Designing a minibinder against TsaE

The target is the bacterial tRNA threonylcarbamoyladenosine biosynthesis protein TsaE.

Target sequence: MSIFAKLREGVTTASAAETHALARELAAALPPDSTLALHGDLGVGKTTFVQGLARGLGVTDPVTSPTFNIFTLYKGGARTLVHMDAYRLENDWQIDALMLEDFLVSPWCLAVEWPEKIAAWIPANALHLELGITPDQRHTIRLLG

Starting binder, 68 residues: SPPPLTREEYGRILRINARQLRRMGKTEAEVIAMLQDMARRAEAGGLILPEVRPKSPAAVSAIINQPD

Computed backbone of the complex, before any changes:
């Protein structure tokens, strides 16, 4: 079963290591220029997923939430990883003013936390992942669509 | 049409972008030139940048080296 088929059915992970392994598998299967829209509330494991994604792409730098920086570039892997946290964006023109496309030199992967804040900007071909947490504190990851 | 960006918003954007250009390995002179070019293209694309904003290389340099 492909990683995409597994994610469409939904995956439950019991640890950060399992989440990292899942994200590494996805990283190996992504097309060259891919956007991941990471949906879910605070604490559901979005940044943990991006950490695993970064490792799967060969990025060795520590991955933390961009927070105040809005986005962070990570080089050194098989492609540039751009990790964006849209939570602090106040309006659509702020994302336009960043001219983010100037930083997206193929091949790249763009991982967006809080994609709802910039829904109109998210590419139509983005992969939408819904992350959640069960009452017993396991993390869920599902590819929408 | 979008509202004008404030000086504070624009300054923050310059600092964010400068940090990422540095991570791409750009020199400070390249960073400043690229930021000036990005501003021109943003205005051409319809964004309204602050009228009183850093435009000279020295003024841009001063802004991108401020803490957030």

Nothing here is measured: every structure and every effect on binding is a model's prediction.

1. Is Glu9Leu + Arg12Asn + Met24Gly expected to keep, gain or lose binding? It is likely to gain, and becomes the running best. In the binder's first helix, Leu9 gives up a hydrogen bond to the target's Gln94 but removes a negative charge beside its Glu90, which may relieve repulsion. Asn12 drops a marginal contact, and Gly24 no longer reaches the target's Leu73 and Phe103. No single change can take the credit.

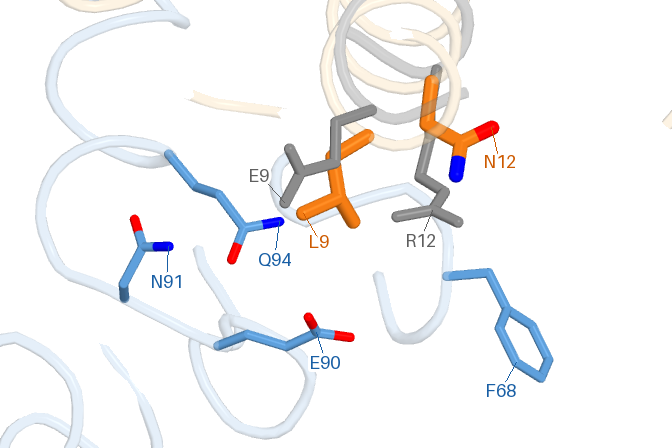
Glu9Leu and Arg12Asn near the target's Phe68, Glu90 and Gln94, with old side chains gray, new ones orange and target residues blue. The close-ups each come from a single predicted structure, whose polar contacts are dashed; a bond that most other predictions lack is treated as absent in the text.

2. What effect does Pro2Val + Gln20Leu have? It is strongly unfavourable in the prediction, with no reliable placement for the binder. Pro2, in the opening loop, rests against the target's Trp93. Gln20, in the first helix, hydrogen-bonds to the backbone of the target's Phe71 and Leu73, which a leucine side chain cannot do.

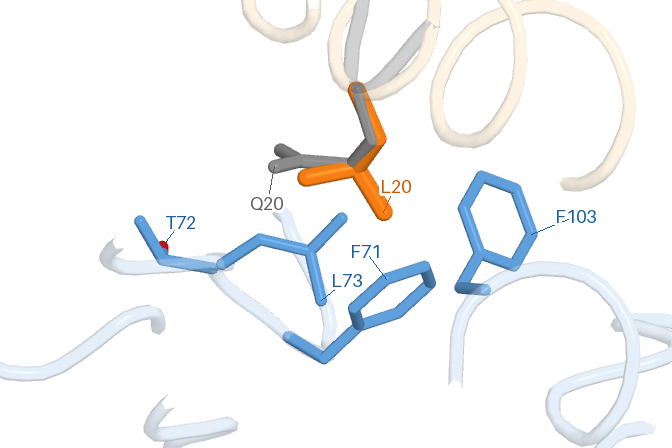
Gln20Leu, laid onto the earlier pose, by the target's Phe71, Thr72, Leu73 and Phe103.

3. Is Pro2Leu + Gln20His + Leu49Lys likely to gain or lose affinity? A large loss is predicted, and the pose is uncertain. Loop residue Leu49 has no stable contact to lose. Histidine can form hydrogen bonds, but its ring may not match the reach of Gln20, although the loss of Pro2 could also be responsible.

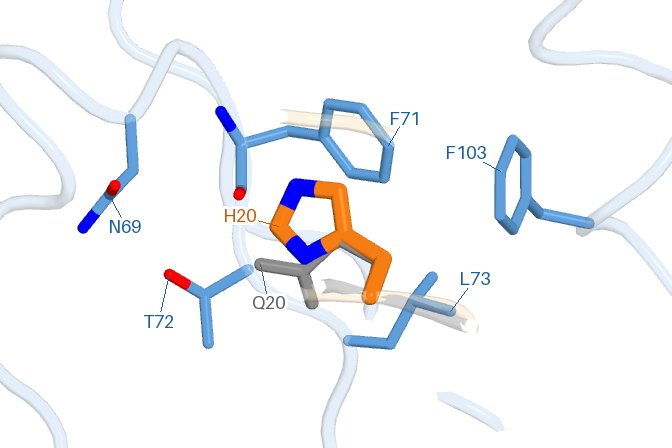
Gln20His, laid onto the earlier pose, near the target's Phe71, Leu73 and Phe103.

4. Is Leu9Gln + Asn12Arg + Gly24Met + Met38Phe affinity-enhancing, affinity-reducing or neutral? The model finds it sharply affinity-reducing. Gln9 bonds to the target's Glu90, Met24 regains its Leu73 and Phe103, and Arg12 holds nothing steadily. In the second helix, Phe38 meets the target's Ala97, Leu98 and Met99, whereas methionine met Met99, Asp102 and Phe103. The binder's Asn17 also loses its bond to the target's Leu98 backbone, suggesting a less favourable seating.

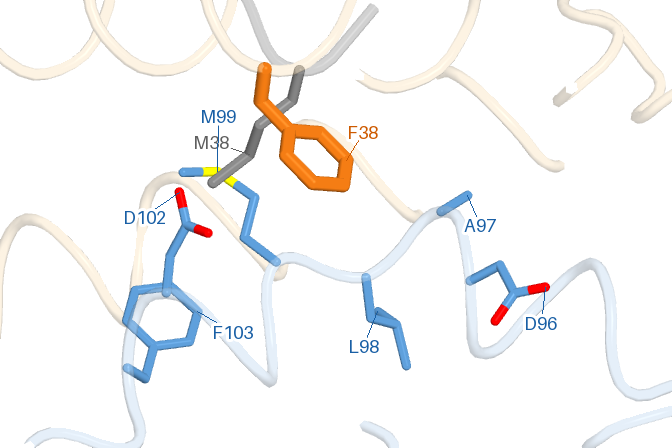
Met38Phe beside the target's Ala97, Leu98, Met99 and Phe103.

5. Should Pro2Leu + Leu5Phe + Leu47Ile keep, gain or lose binding? It is expected to lose a great deal, with no convincing docking. All three original residues sit in binder loops and touch the target's Trp93, with Leu5 also reaching its Asn91 and Gln94, and Leu47 its Asp96 and Ala97. The replacements are all hydrophobic, so shape probably matters here.

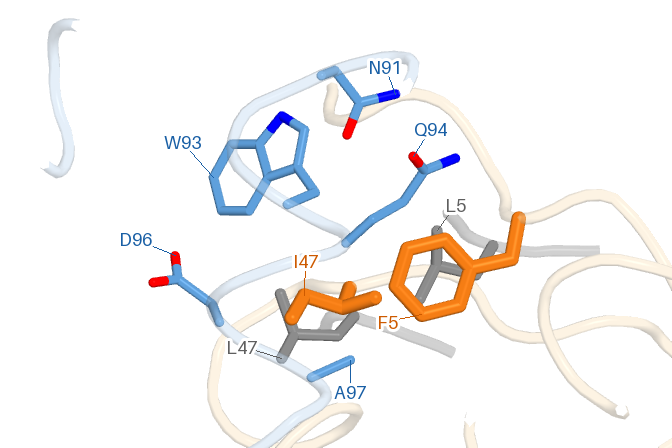
Leu5Phe and Leu47Ile around the target's Asn91, Trp93 and Ala97.

6. How does Gly24Met + Met38Phe affect binding? Favourably: predicted binding improves, making this the running best. Met24 again covers the target's Leu73 and Phe103, while Phe38 keeps methionine's contacts with its Met99, Asp102 and Phe103. Fuller burial of this largely nonpolar patch is a plausible reason. Candidate 4 includes the same pair, so its loss traces to adding Gln9, Arg12 or both.

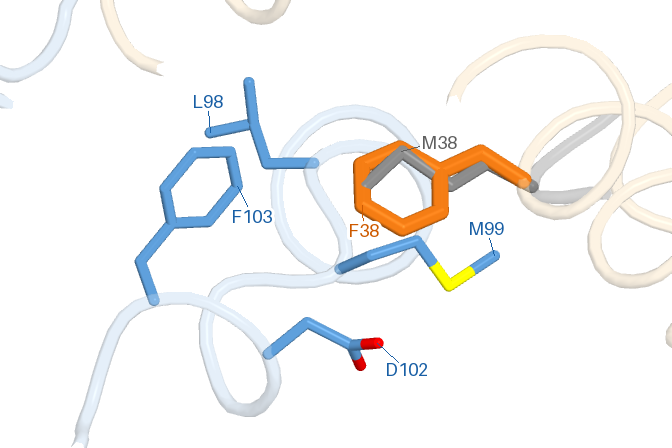
Met38Phe against the target's Met99, Asp102 and Phe103.

7. Does affinity rise or fall with Leu9His + Gln20Met + Phe38Trp + Gly46Glu? It is predicted to fall steeply, and no trustworthy pose emerges. Leu9 and the loop residue Gly46 only graze the target. Methionine cannot reproduce Gln20's hydrogen bonds to the target backbone, and tryptophan may be too bulky for the space Phe38 fills.

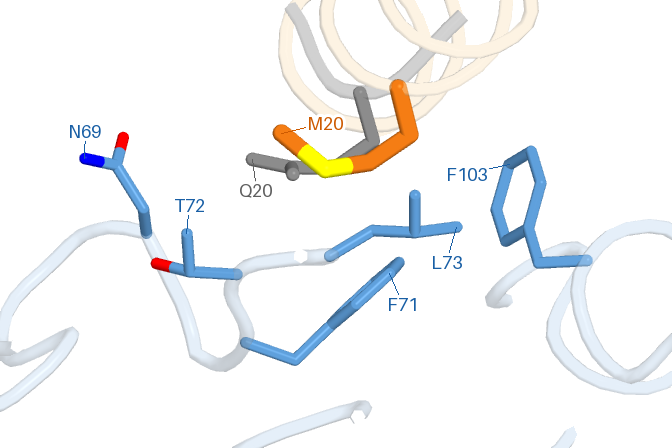
Gln20Met near the target's Phe71, Thr72, Leu73 and Phe103.

8. Does Asn17Val + Gln20Tyr + Ala42Phe + Leu47Lys enhance affinity, reduce it or leave it alone? It greatly reduces computed affinity and leaves the binder's position unresolved. Both first-helix amides that grip the target backbone are removed. Ala42, which only brushes the target's Met99, becomes bulky, and a charge replaces Leu47 beside its Trp93. Any of these could hurt.

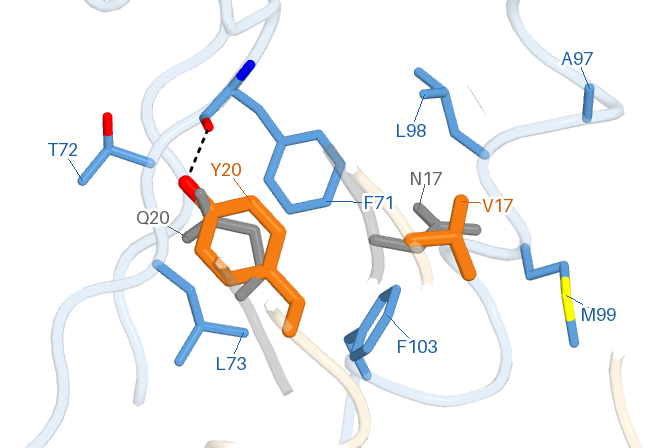
Gln20Tyr and Asn17Val near the target's Phe71, Leu73, Leu98 and Phe103.

9. Will Leu9Gln + Leu21Ala + Pro50Ala keep, gain or lose binding? A heavy loss is expected. Gln9 only skims the target's Gln94, and loop position 50 stays out of contact. Ala21, in the first helix, still meets the target's Phe103, but with less nonpolar surface to offer. The binder's Pro3 and Leu5 also let go of the target's Asn91.

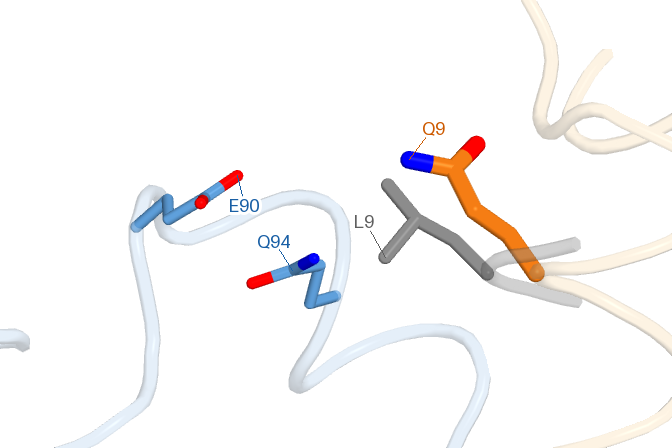
Leu9Gln beside the target's Glu90 and Gln94.

10. What does Pro2Arg + Phe38Met + Pro50Ala + Asn65Gln do to binding? Modelled binding suffers badly. Arg2 and Met38 keep their predecessors' partners, while position 50 and third-helix position 65 remain uninvolved. The clue may be the binder's opening loop, where Pro3 and Leu5 lose the target's Asn91 and Pro4 loses its Trp93.

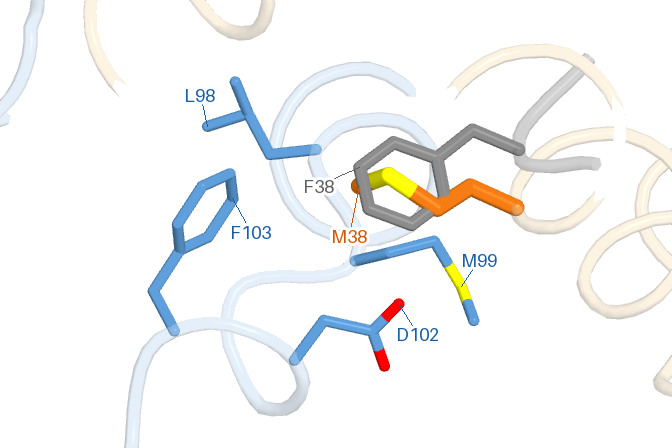
Phe38Met by the target's Met99, Asp102 and Phe103.

11. Is Ile13Tyr + Ile16Leu + Leu21Phe + Leu47Asn likely to gain or lose affinity? The prediction is a large loss. In the first helix, Tyr13 keeps the target's Ala97 and Leu98 but not its Gln94, Leu16 keeps its Asn69, Ile70 and Phe71, and Phe21 keeps its Phe103. Asn47 drops the target's Asp96 and puts a polar group by its Trp93. The opening loop loosens again, perhaps because the reshaped helix sits differently.

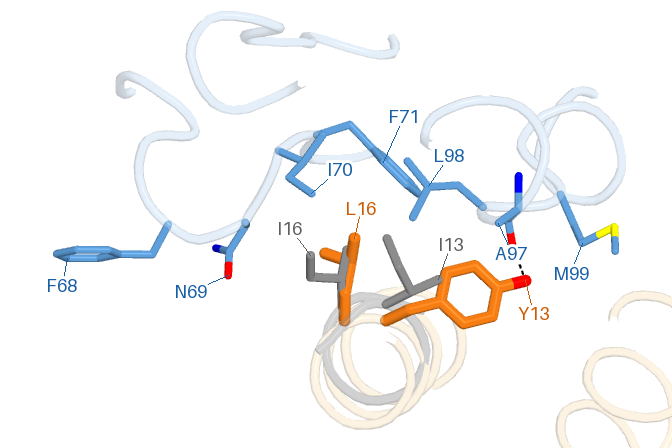
Ile16Leu and Ile13Tyr near the target's Asn69, Ile70, Phe71, Ala97 and Leu98.

12. Would Leu9Gln + Leu21Ala + Phe38Met count as enhancing, reducing or neutral? It is strongly affinity-reducing in the model. Gln9 bonds to the target's Glu90, but Ala21 hardly reaches its Phe103, and Met38 offers the same partners no aromatic ring. The binder's Met34 now touches that Phe103, yet thinner packing there and lost opening-loop contacts may outweigh this.

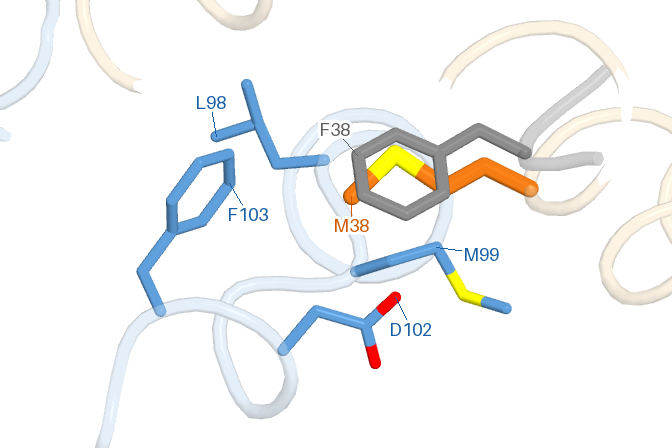
Phe38Met alongside the target's Leu98, Met99, Asp102 and Phe103.

13. Is Pro2Arg + Phe38Met expected to keep, gain or lose binding? It is likely to lose substantially. Arg2 stays on the target's Trp93 and adds a salt bridge to its Asp96, while Met38 keeps the same partners. However, the binder's Pro3, Pro4 and Leu5 shed the same contacts as in candidate 10. Proline's rigidity, phenylalanine's ring or both appear to be worth more than the new charge pair.

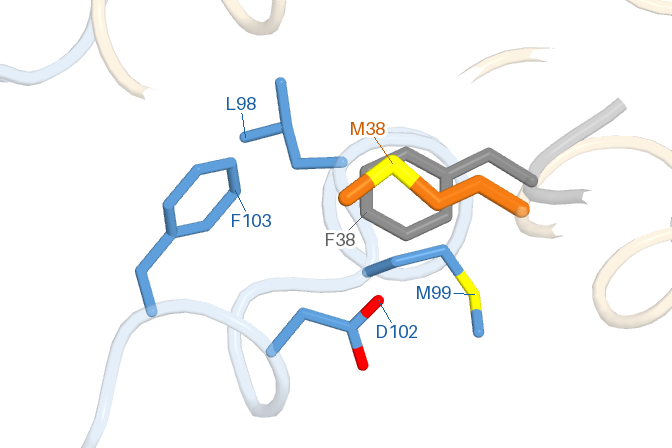
Phe38Met next to the target's Met99, Asp102 and Phe103.

14. What is the effect of Pro3Asn + Leu5Ser? It is unfavourable for predicted binding, though less so than the earlier losses. Position 3 loses its backbone hydrogen bond to the target's Asn91, and the small, polar Ser5 leaves its Asn91, Trp93 and Gln94. The binder's Pro2 and Pro4 also leave that tryptophan. Its Leu9 and Tyr10 make contact there instead, perhaps softening the loss.

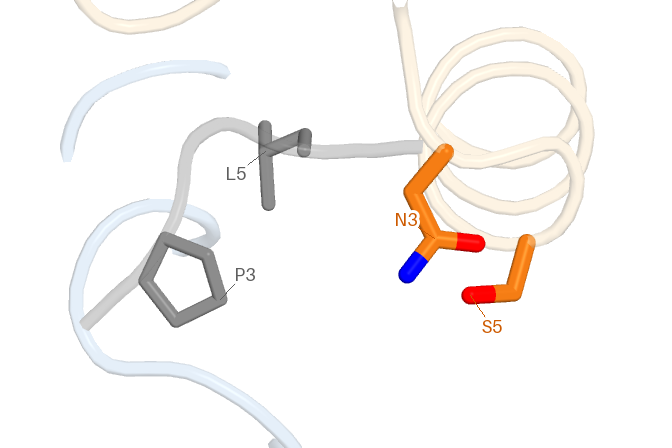
Leu5Ser and Pro3Asn, with the old binder laid onto the new pose and no target residue close enough to draw.

15. Does Pro3Thr + Ile13Val + Arg41Gln gain or lose affinity? Predicted affinity drops sharply, without a dependable pose. Threonine may loosen the opening loop, and valine shortens a side chain lying against the target's Gln94, Ala97 and Leu98. In the second helix, neutral glutamine cannot replace Arg41's salt bridges to the target's Glu101 and Asp102.

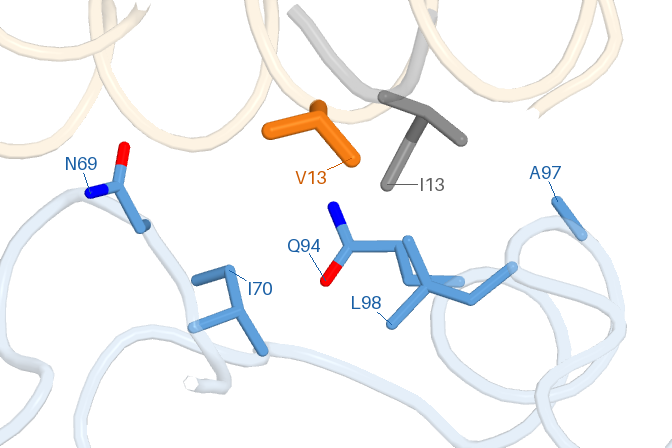
Ile13Val near the target's Gln94, Ala97 and Leu98.

16. Is Leu9Gln + Asn17Gln + Gly45Arg + Asn65Gln enhancing, reducing or neutral? It is computed to enhance affinity and becomes the running best. Gln9 bonds to the target's Glu90. The longer Gln17 keeps the bond to the target's Leu98 backbone and adds one to its Ala97. Where glycine made no lasting contact, Arg45 in the second helix lies along the target's Met99 and pairs with its Glu101. Gln65 stays uninvolved. Since Gln9 also appears in losing candidates, Gln17 and Arg45 are the likelier contributors, though neither is tested alone.

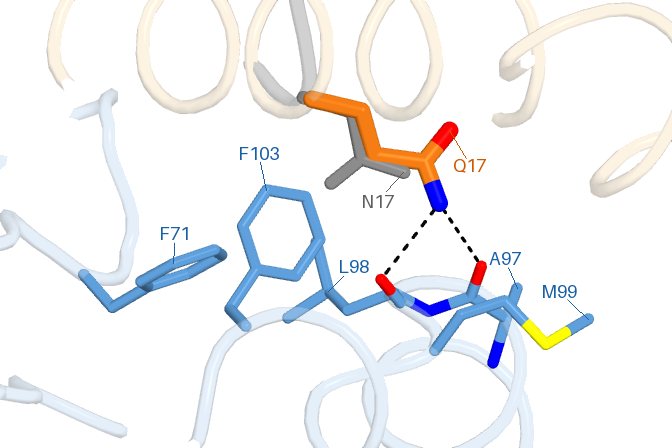
Asn17Gln beside the target's Ala97, Leu98 and Phe103.

17. Should Pro4Leu + Arg41Ala keep, gain or lose binding? The model expects a severe loss. Leu4 leaves the target's Trp93, although the binder's Pro3 now touches it. Ala41 scarcely reaches the target's Met99 and cannot pair with its Glu101 or Asp102. Arg45 may be unable to cover this acidic patch alone, though the loop change could also contribute.

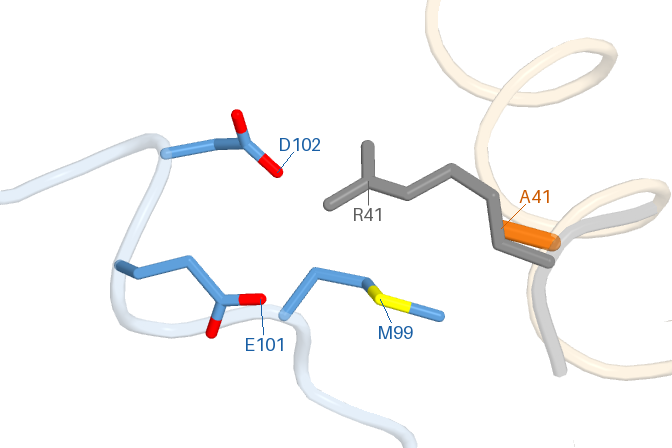
Arg41Ala by the target's Met99, Glu101 and Asp102.

18. How does Ile13Leu + Gln17Phe + Leu21Phe affect binding? Very unfavourably in the prediction, with no credible pose. Phenylalanine cannot make Gln17's bonds to the backbone of the target's Ala97 and Leu98. Leu13 alters the branching against those same residues, and two new rings may crowd the target's Phe103.

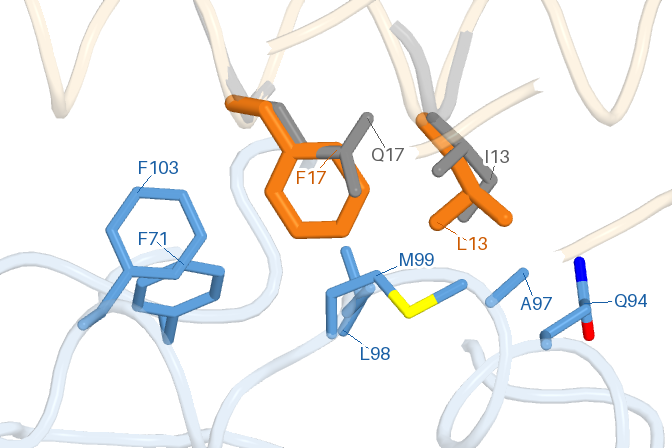
Gln17Phe and Ile13Leu, laid onto the earlier pose, near the target's Ala97, Leu98 and Phe103.

The best design overall is candidate 16, with a confidently modelled interface and far better predicted binding than the start. It carries Glu9Gln + Arg12Asn + Asn17Gln + Met38Phe + Gly45Arg + Asn65Gln.

Final binder: SPPPLTREQYGNILRIQARQLRRMGKTEAEVIAMLQDFARRAEARGLILPEVRPKSPAAVSAIIQQPD

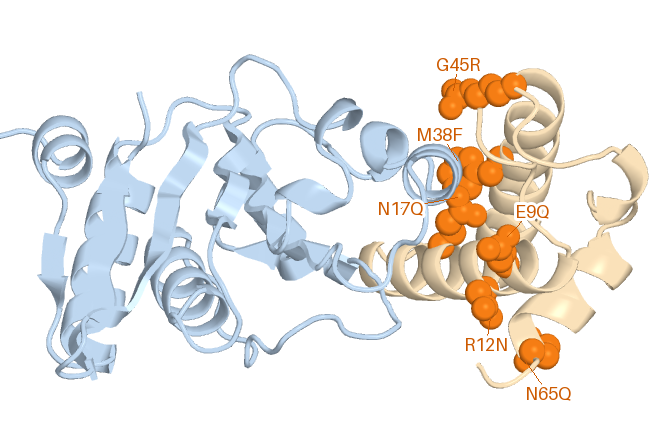
The whole final complex, with the target pale blue, the binder pale orange and side chains that differ from the start as orange spheres.

What does TsaE want from a binder? Every candidate combines changes, so the preferences at individual positions are inferences. The predictions favour amide side chains that reach the target's backbone: the binder's Gln20 for Phe71 and Leu73, and its Gln17 for Ala97 and Leu98. Every replacement of Gln20, and every nonpolar replacement at 17, comes with an unreliable pose.

Around those bonds, they favour closely fitted nonpolar groups. The binder's Ile13 and Ile16 cover the target's Ala97 and Leu98 and its Asn69 to Phe71, while its Leu21, Met24 and Phe38 surround the target's Phe103. The target's Trp93 is best served by an intact proline-rich opening loop together with the binder's Leu5 and Leu47.

For charge, the predictions favour arginines at binder positions 41 and 45, facing the target's Glu101 and Asp102, and a neutral residue at 9, beside its Glu90. They weigh against removing Arg41, shrinking Leu21, replacing the opening prolines, or putting aromatic rings at 13, 17, 20 or 21.